Engineer: The target is a toxin from Rhizobium, possibly one domain of it: MAAYRLTQTADARLSGIYEYSHLTFGEAQADAYLIDLHRIFELLAETPFMGRDCSELGTGLRRILHRRHVAFYRIMPEGVLIVYIIGADQLPEKHLRPDQ

The starting binder is this nanobody: QVQLVESGGGLVQPGGSLRLSCAASGFSRWQLLLLSMGWFRQAPGQGLEAVAAISLGLGSTYYADSVKGRFTISRDNSKNTLYLQMNSLRAEDTAVYYCAADRGGISPRAEEYDYWGQGTLVTVSS

This is the structural model for those sequences.
Amino acid sequence: MAAYRLTQTADARLSGIYEYSHLTFGEAQADAYLIDLHRIFELLAETPFMGRDCSELGTGLRRILHRRHVAFYRIMPEGVLIVYIIGADQLPEKHLRPDQ
Amino acid sequence: QVQLVESGGGLVQPGGSLRLSCAASGFSRWQLLLLSMGWFRQAPGQGLEAVAAISLGLGSTYYADSVKGRFTISRDNSKNTLYLQMNSLRAEDTAVYYCAADRGGISPRAEEYDYWGQGTLVTVSS
Repeated sequence: MAAYRLTQTADARLSGIYEYSHLTFGEAQADAYLIDLHRIFELLAETPFMGRDCSELGTGLRRILHRRHVAFYRIMPEGVLIVYIIGADQLPEKHLRPDQ
Repeated sequence: QVQLVESGGGLVQPGGSLRLSCAASGFSRWQLLLLSMGWFRQAPGQGLEAVAAISLGLGSTYYADSVKGRFTISRDNSKNTLYLQMNSLRAEDTAVYYCAADRGGISPRAEEYDYWGQGTLVTVSS
């Protein structure tokens, strides 16, 4: 069974996204948004090539835009590793560092 | 701090039923939204085997082929409690059952789970 994993940096970013969403839009919207992001990550694990290749930004790196965020990931033998997450308006290469 | 506590194990006859519980504490609210939880078991002389897993936020589930149709994983988020309903029990279900949790997606691989309970013994015997 394929699964997704999160780097420490990606996990920290999700925590920040939740906190901002909760403070700005309230608990219900923050909950729904985070659950929806995890639904996309489960789908990525099953369908790893659905994201866009962005190897120019890092060897083996792929990305997927969902709503207000872009998730960067690598394909792994048993699923995907979510490496980093940025706001959709932040797509320059300076946000693409390996966090391992 | 973070703690997983299993209960509900015991002795049961083949064909019987048992319900395991796992109480989770020490997780923050946002951690619970993202948490995957599961049941693993270890029979005497065997390695850990995945039984079932659930995403607390999404409700998506995984079942090992050996338990499909007999076992049901569920959660009660108001009590932060994970359940495993085990029906039509067989001798080969005899094992120590462990509750596990992780902040990634649900997985059948024990090494991907960061948090573990102490286990509860289930014995299926005449």

How does it sit on the target?

Analyst: Every structure and outcome here is a computed prediction, not a measurement. Numbering runs sequentially along each chain, with no antibody scheme.

In the binder's CDR1, R29 forms salt bridges with target E27 and D31, while W30, L33 and L34 cover a helical surface made of target S15, Y18, D31, L34, I35 and H38. Both chains have an L34. In CDR2, L58 lies against target I35, H38, R39 and E42, S60 hydrogen-bonds to E42, and Y62 touches M1. CDR3 follows the target's N-terminal segment, pairing backbones with strand residue Y4, and also reaches target D11 and E78. This design is our first reference.

Engineer: Binder L58 rests on that helix, and R109 in CDR3 bonds to target E78 and the backbone of M1. Does L58V with R109K give the target a stronger partner?

Analyst: No, a far weaker one is predicted. The variant has no reliable pose, so there are no new contacts to read. Both substitutions preserve the general chemistry but shorten the reach, which may matter at either site.

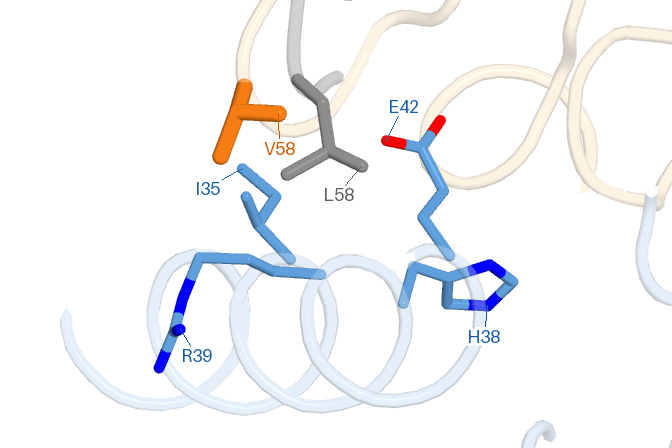
L58V overlaid on the reference pose near target I35, H38, R39 and E42, with the old side chain gray, the new one orange and target residues blue. Dashes in these pictures mark polar contacts in a single prediction; some don't hold up in repeat predictions, and the text doesn't count them.

Engineer: Binder L34 touches target L34 and H38. In CDR3, E112 lies on target R5, close to the like charge of E78. Would L34M with E112D make the binder better?

Analyst: Probably not; it looks unchanged, and the reference stays. Methionine adds target F41, aspartate holds R5 without crowding E78, and binder W30 gains target L14 and L34. These apparent gains bring no clear benefit.

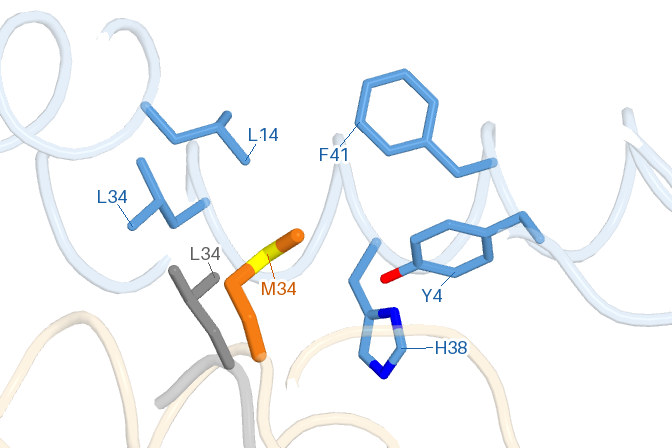
L34M among target Y4, L14, L34, H38 and F41.

Engineer: Binder W30 covers target S15 and Y18, and I106 in CDR3 touches target M1. Should W30I with I106W be considered a downgrade?

Analyst: Yes, a large predicted downgrade, with no dependable placement. Removing a broad ring from the helical surface could be responsible, as could forcing one in beside M1.

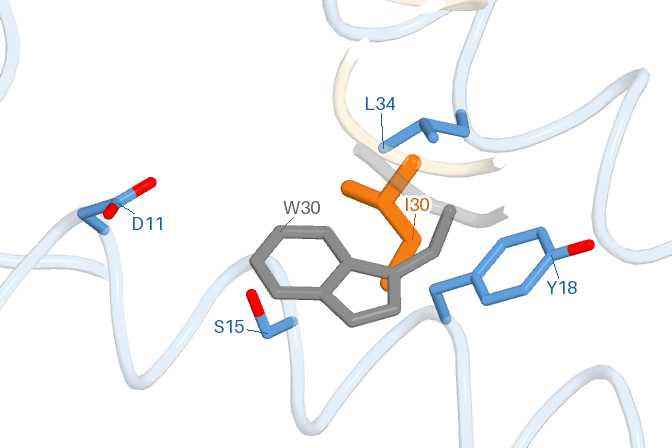
W30I beside target D11, S15, Y18 and L34.

Engineer: At those same contacts, does W30L with I106L make a stronger partner?

Analyst: No, it is expected to be much weaker, again without a settled pose. Leucine keeps both sites hydrophobic, so shape probably matters for at least one.

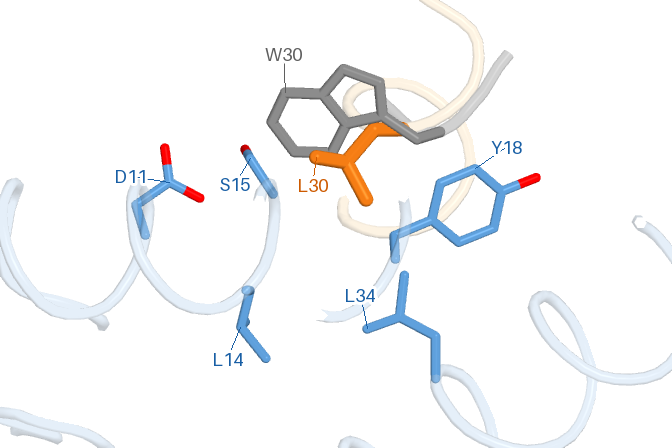
W30L beside target D11, L14, S15, Y18 and L34.

Engineer: Binder G105 in CDR3 makes the backbone pairing with target Y4, and L58 spans target I35 to E42. Would L58Y with G105W improve things?

Analyst: Probably not; it looks far worse, and no trustworthy complex emerges. Either ring might be too bulky, and losing glycine may restrict the loop's shape.

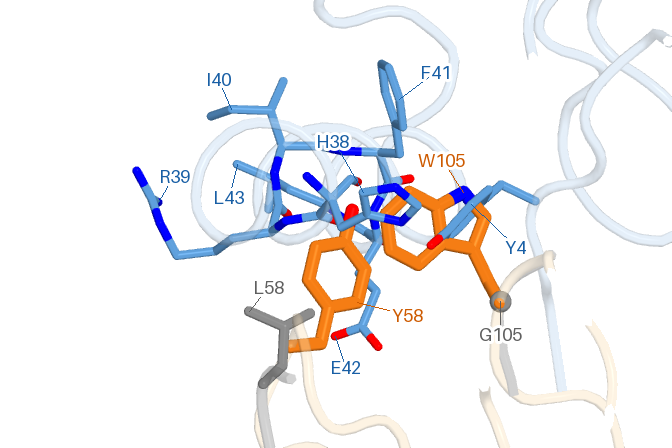
L58Y and G105W overlaid on the reference pose near target Y4, H38, R39 and E42.

Engineer: Binder I106 and R109 both contact target M1, and R109 forms a salt bridge with E78. Is I106L with R109G a downgrade?

Analyst: Yes, a severe one in the prediction, which cannot place the binder with confidence. Losing arginine's bonds might hurt, but I106L now appears in two poor variants and is also suspect.

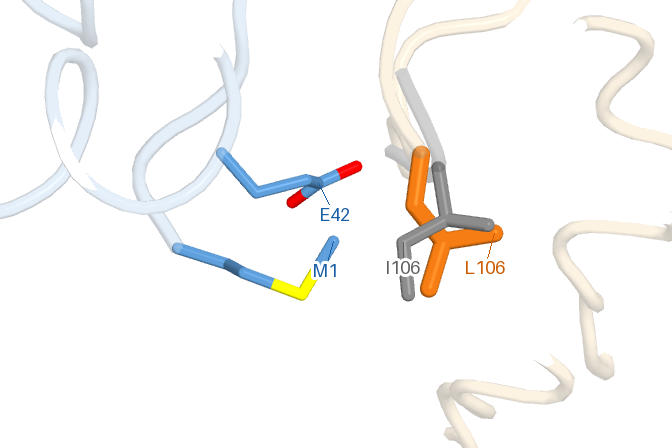
I106L near target M1 and E42.

Engineer: Binder S60 hydrogen-bonds to target E42. Does S60T, together with I106V at the M1 contact, give a stronger partner?

Analyst: Yes, a stronger one is predicted, and it becomes the reference. Threonine keeps the hydrogen bond and also nestles against E42, while valine still touches M1. Binder L33 loses target Y18. Threonine's extra methyl may help, or valine may fit better by being smaller while keeping isoleucine's branching near the backbone.

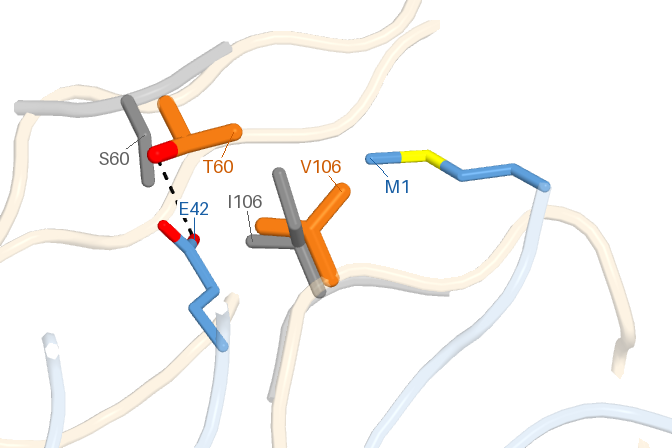
I106V and S60T with target M1 and E42.

Engineer: Binder L34 still meets target L34 and H38, and E112 rests on target R5. Is L34I with E112Y a step down?

Analyst: Yes, a long step down as modelled. Isoleucine keeps the same neighbours, tyrosine covers target A3 and R5, and binder W30 gains target D11, L14 and L34. However, binder T60 and R103 lose packing against target E42 and D11 respectively, and R109 loses its bond to M1. Those losses may count, but they do not clearly explain such a drop.

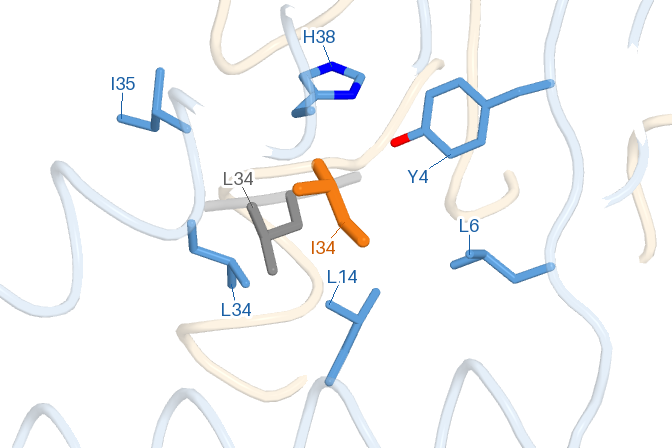
L34I among target Y4, L6, L14, L34, I35 and H38.

Engineer: Binder V106 touches target M1, and R109 bonds to M1 and E78. Would V106L with R109N be better?

Analyst: Probably not; it looks much worse and lacks a credible pose. Asparagine has neither arginine's charge nor its length. Leucine at 106 again accompanies a collapse, though never as the only substitution.

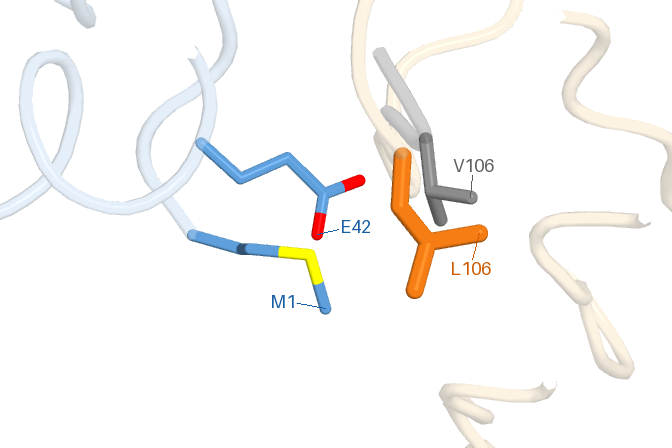
V106L near target M1 and E42.

Engineer: Binder D102 in CDR3 has no steady target contact in this reference. Does D102Y, with L34I at the contact with target L34 and H38, make a stronger partner?

Analyst: Yes, the computed result is stronger, and both substitutions carry forward. I34 keeps those neighbours, Y102 only grazes target A3, Y4 and R5, and binder W30 spreads onto target D11, L14 and L34. Binder T60 and R103 lose some packing. Much of this also happens with L34I and E112Y, so it cannot explain the gain. Removing an unpaired charge beside the target's strand is one possible benefit.

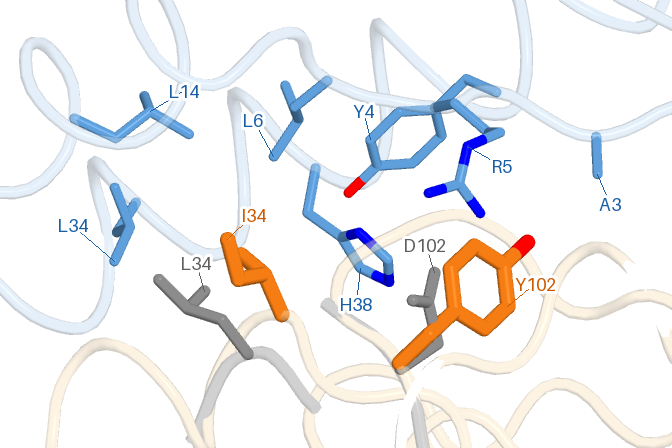
L34I and D102Y with target A3, Y4, R5, L34 and H38.

Engineer: With binder I34 on target L34 and H38, and Y102 skimming the strand, is I34V with Y102R a downgrade?

Analyst: Yes, a large one is predicted. Valine retains H38 but loses target L34. Arginine hydrogen-bonds to the backbone of target Y4, yet brings a positive charge close to R5. Repulsion and poorer hydrophobic filling are both plausible costs.

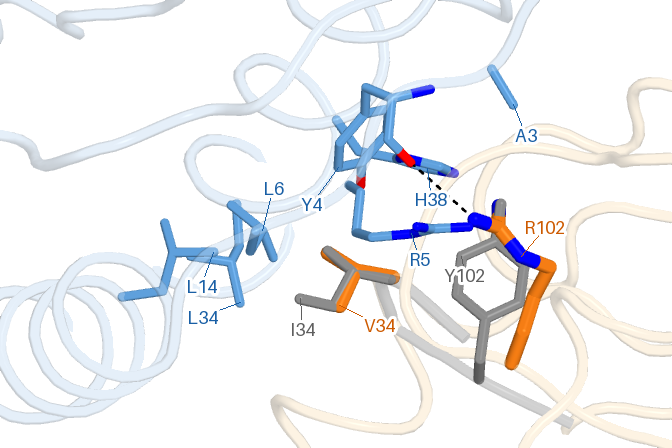
I34V and Y102R with target Y4, R5, L34 and H38.

Engineer: Binder G57 in CDR2 hardly reaches target I35, while E112 now has packing, a backbone hydrogen bond and a salt bridge with target R5. Would G57S with E112Y make the binder better?

Analyst: Probably, yes, and this becomes the reference. Serine sits against I35, tyrosine covers target A3 and R5, and binder V106 gains a backbone bond to target E42. Binder L58 releases I35, and P108 and R109 lose contacts with target M1. The new packing may outweigh those losses. L34I and E112Y fare badly together in an earlier variant but coexist here, suggesting that their value depends on positions 57 or 102.

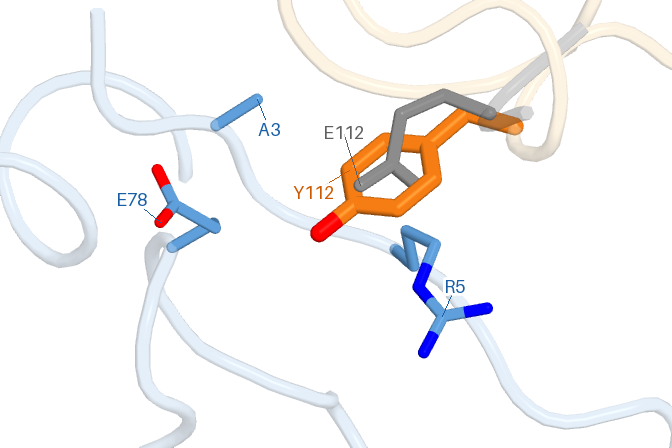
E112Y beside target A3, R5 and E78.

Engineer: Binder G105 pairs with target Y4, and V106 contacts target M1 and E42. Does G105Y with V106S give a stronger partner?

Analyst: No, a much weaker one is expected. Tyrosine takes up M1 and E42, the Y4 pairing disappears, and serine only brushes M1. Hydrogen bonds also vanish from binder S55 to target H38, T60 to E42, and Y102 to the Y4 backbone. The loop probably shifts out of alignment with the strand.

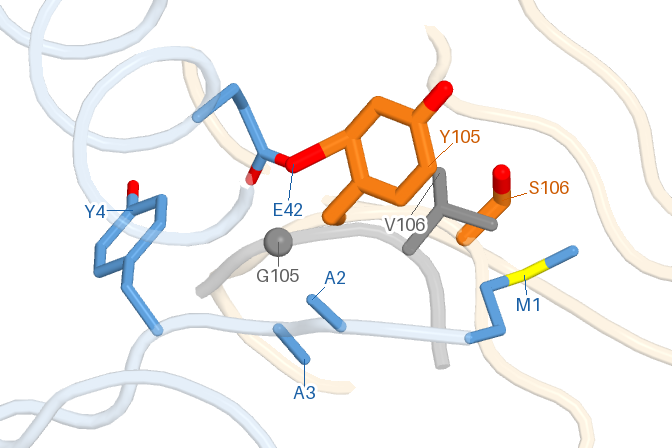
G105Y and V106S with target M1, A2, A3, Y4 and E42.

Engineer: In CDR3, R103 forms a salt bridge with target D11, and R109 now simply leans on target E78. Would R103K with R109L help?

Analyst: Probably not; it looks about level, so neither is kept. Lysine preserves the salt bridge and leucine the E78 contact. In this reference, position 109 apparently does not need a charge.

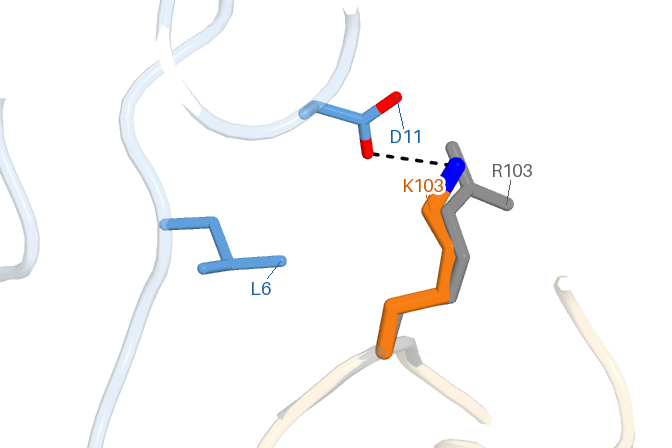
R103K near target L6 and D11.

Engineer: Binder R29 pairs with target E27 and D31, and G104 in CDR3 lightly touches target Y4 and H38. Is R29Y with G104I a downgrade?

Analyst: Yes, a major predicted downgrade, with the pose left uncertain. Tyrosine cannot replace the salt bridges, and isoleucine may not fit where glycine sits. Either could be enough.

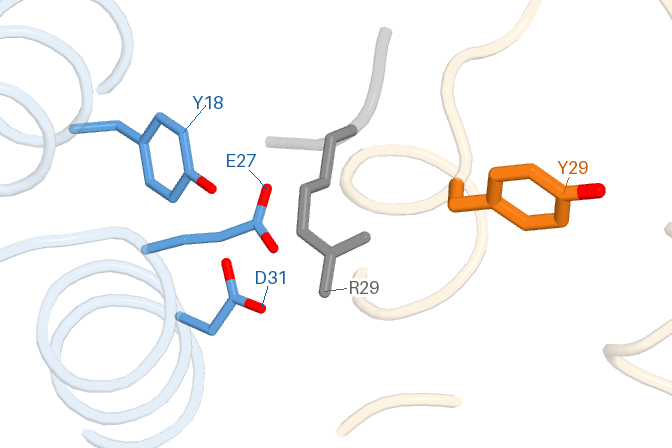
R29Y overlaid on the reference pose near target Y18, E27 and D31.

Engineer: Binder Y112 covers target A3 and R5. Does Y112Q, with G104E beside target Y4 and H38, make a stronger partner?

Analyst: No, it is modelled as far weaker and finds no convincing position. Glutamate may push bulk and charge into a tight space, while glutamine gives up the ring lying over the strand.

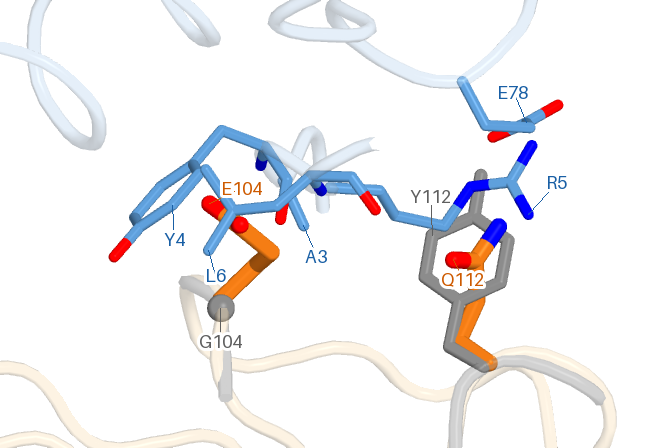
G104E and Y112Q overlaid on the reference pose near target A3, Y4, R5, L6 and E78.

Engineer: Binder I34 meets target L34 and H38, and L58 meets target H38, R39 and E42. Would I34A with L58T be an improvement?

Analyst: Probably not; it looks worse. Threonine keeps its neighbours and adds a hydrogen bond to E42, but alanine scarcely reaches target D11 and H38. Binder W30 loses target L14 and L34, and S55 loses its bond to H38. New contacts from binder R29, W30 and L33 to target Y18, S15 and H38, respectively, seem not to repay the thinner hydrophobic packing.

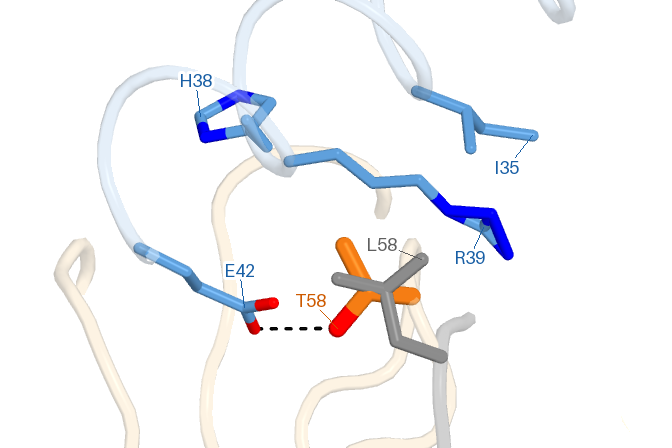
L58T against target I35, H38, R39 and E42.

Engineer: Binder G104 skims target Y4 and H38, and V106 holds target M1 and E42. Should G104A with V106F count as a downgrade?

Analyst: Yes, a steep one by prediction. Alanine contacts target Y4 and L6, phenylalanine keeps valine's partners, and binder P108 regains M1. But binder W30 loses target L14, S55 loses H38, and L58 loses E42. Added bulk in CDR3 may be levering the other loops out of place.

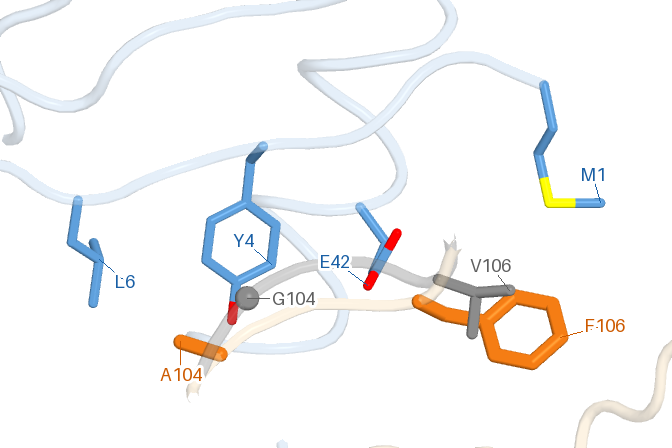
V106F and G104A with target M1, Y4, L6 and E42.

Engineer: Binder W30 covers target D11, L14, S15, Y18 and L34, and T60 bonds to target E42. Does W30Y with T60S give a stronger partner?

Analyst: No, an equivalent one is predicted, and the reference stands. Tyrosine covers much the same patch and hydrogen-bonds to D11, and serine keeps the E42 bond, although binder Y102 loses its bond to target Y4. Retaining an aromatic ring and a small hydroxyl side chain probably preserves what matters.

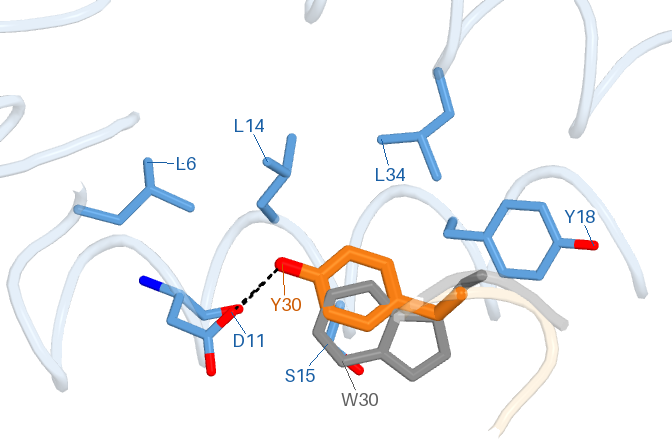
W30Y among target L6, D11, L14, S15, Y18 and L34.

Engineer: Which design comes out best overall?

Analyst: The one carrying L34I, G57S, S60T, D102Y, I106V and E112Y. It is predicted to be far better than the start, with a confidently modelled interface. Its sequence is: QVQLVESGGGLVQPGGSLRLSCAASGFSRWQLLILSMGWFRQAPGQGLEAVAAISLSLGTTYYADSVKGRFTISRDNSKNTLYLQMNSLRAEDTAVYYCAAYRGGVSPRAEYYDYWGQGTLVTVSS

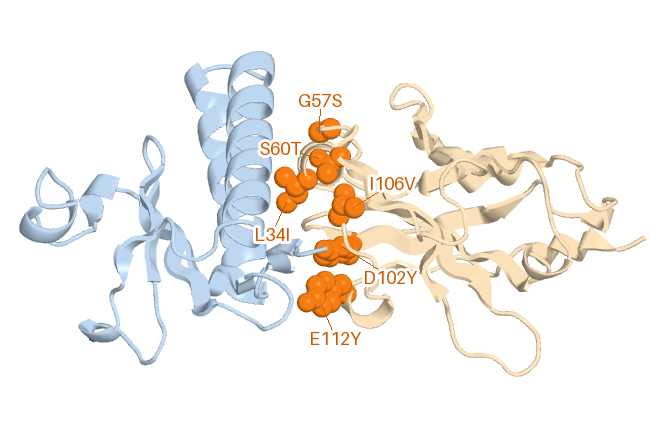
The whole final complex, with the target pale blue, the binder pale orange and side chains that differ from the start as orange spheres.

Engineer: What does this target want from a binder?

Analyst: On the target's helices, the predictions favor an aromatic ring at binder position 30 and substantial hydrophobic side chains at 33, 34 and 58. Around them, positive charges at 29 and 103 meet target E27, D31 and D11, while small hydroxyl residues at 55, 57 and 60 meet target H38, I35 and E42.

Along the target's strand, they favor glycines at binder 104 and 105, preserving the backbone pairing with Y4, a compact valine at 106 against M1, and tyrosines at 102 and 112. Binder 109 can lie against target E78 as arginine or leucine.

They argue against replacing those glycines, putting leucine or a large ring at 106, shrinking 34, dropping the ring at 30, or placing a positive charge at 102 beside target R5. All the substitutions come in pairs, so each single-position preference remains an inference.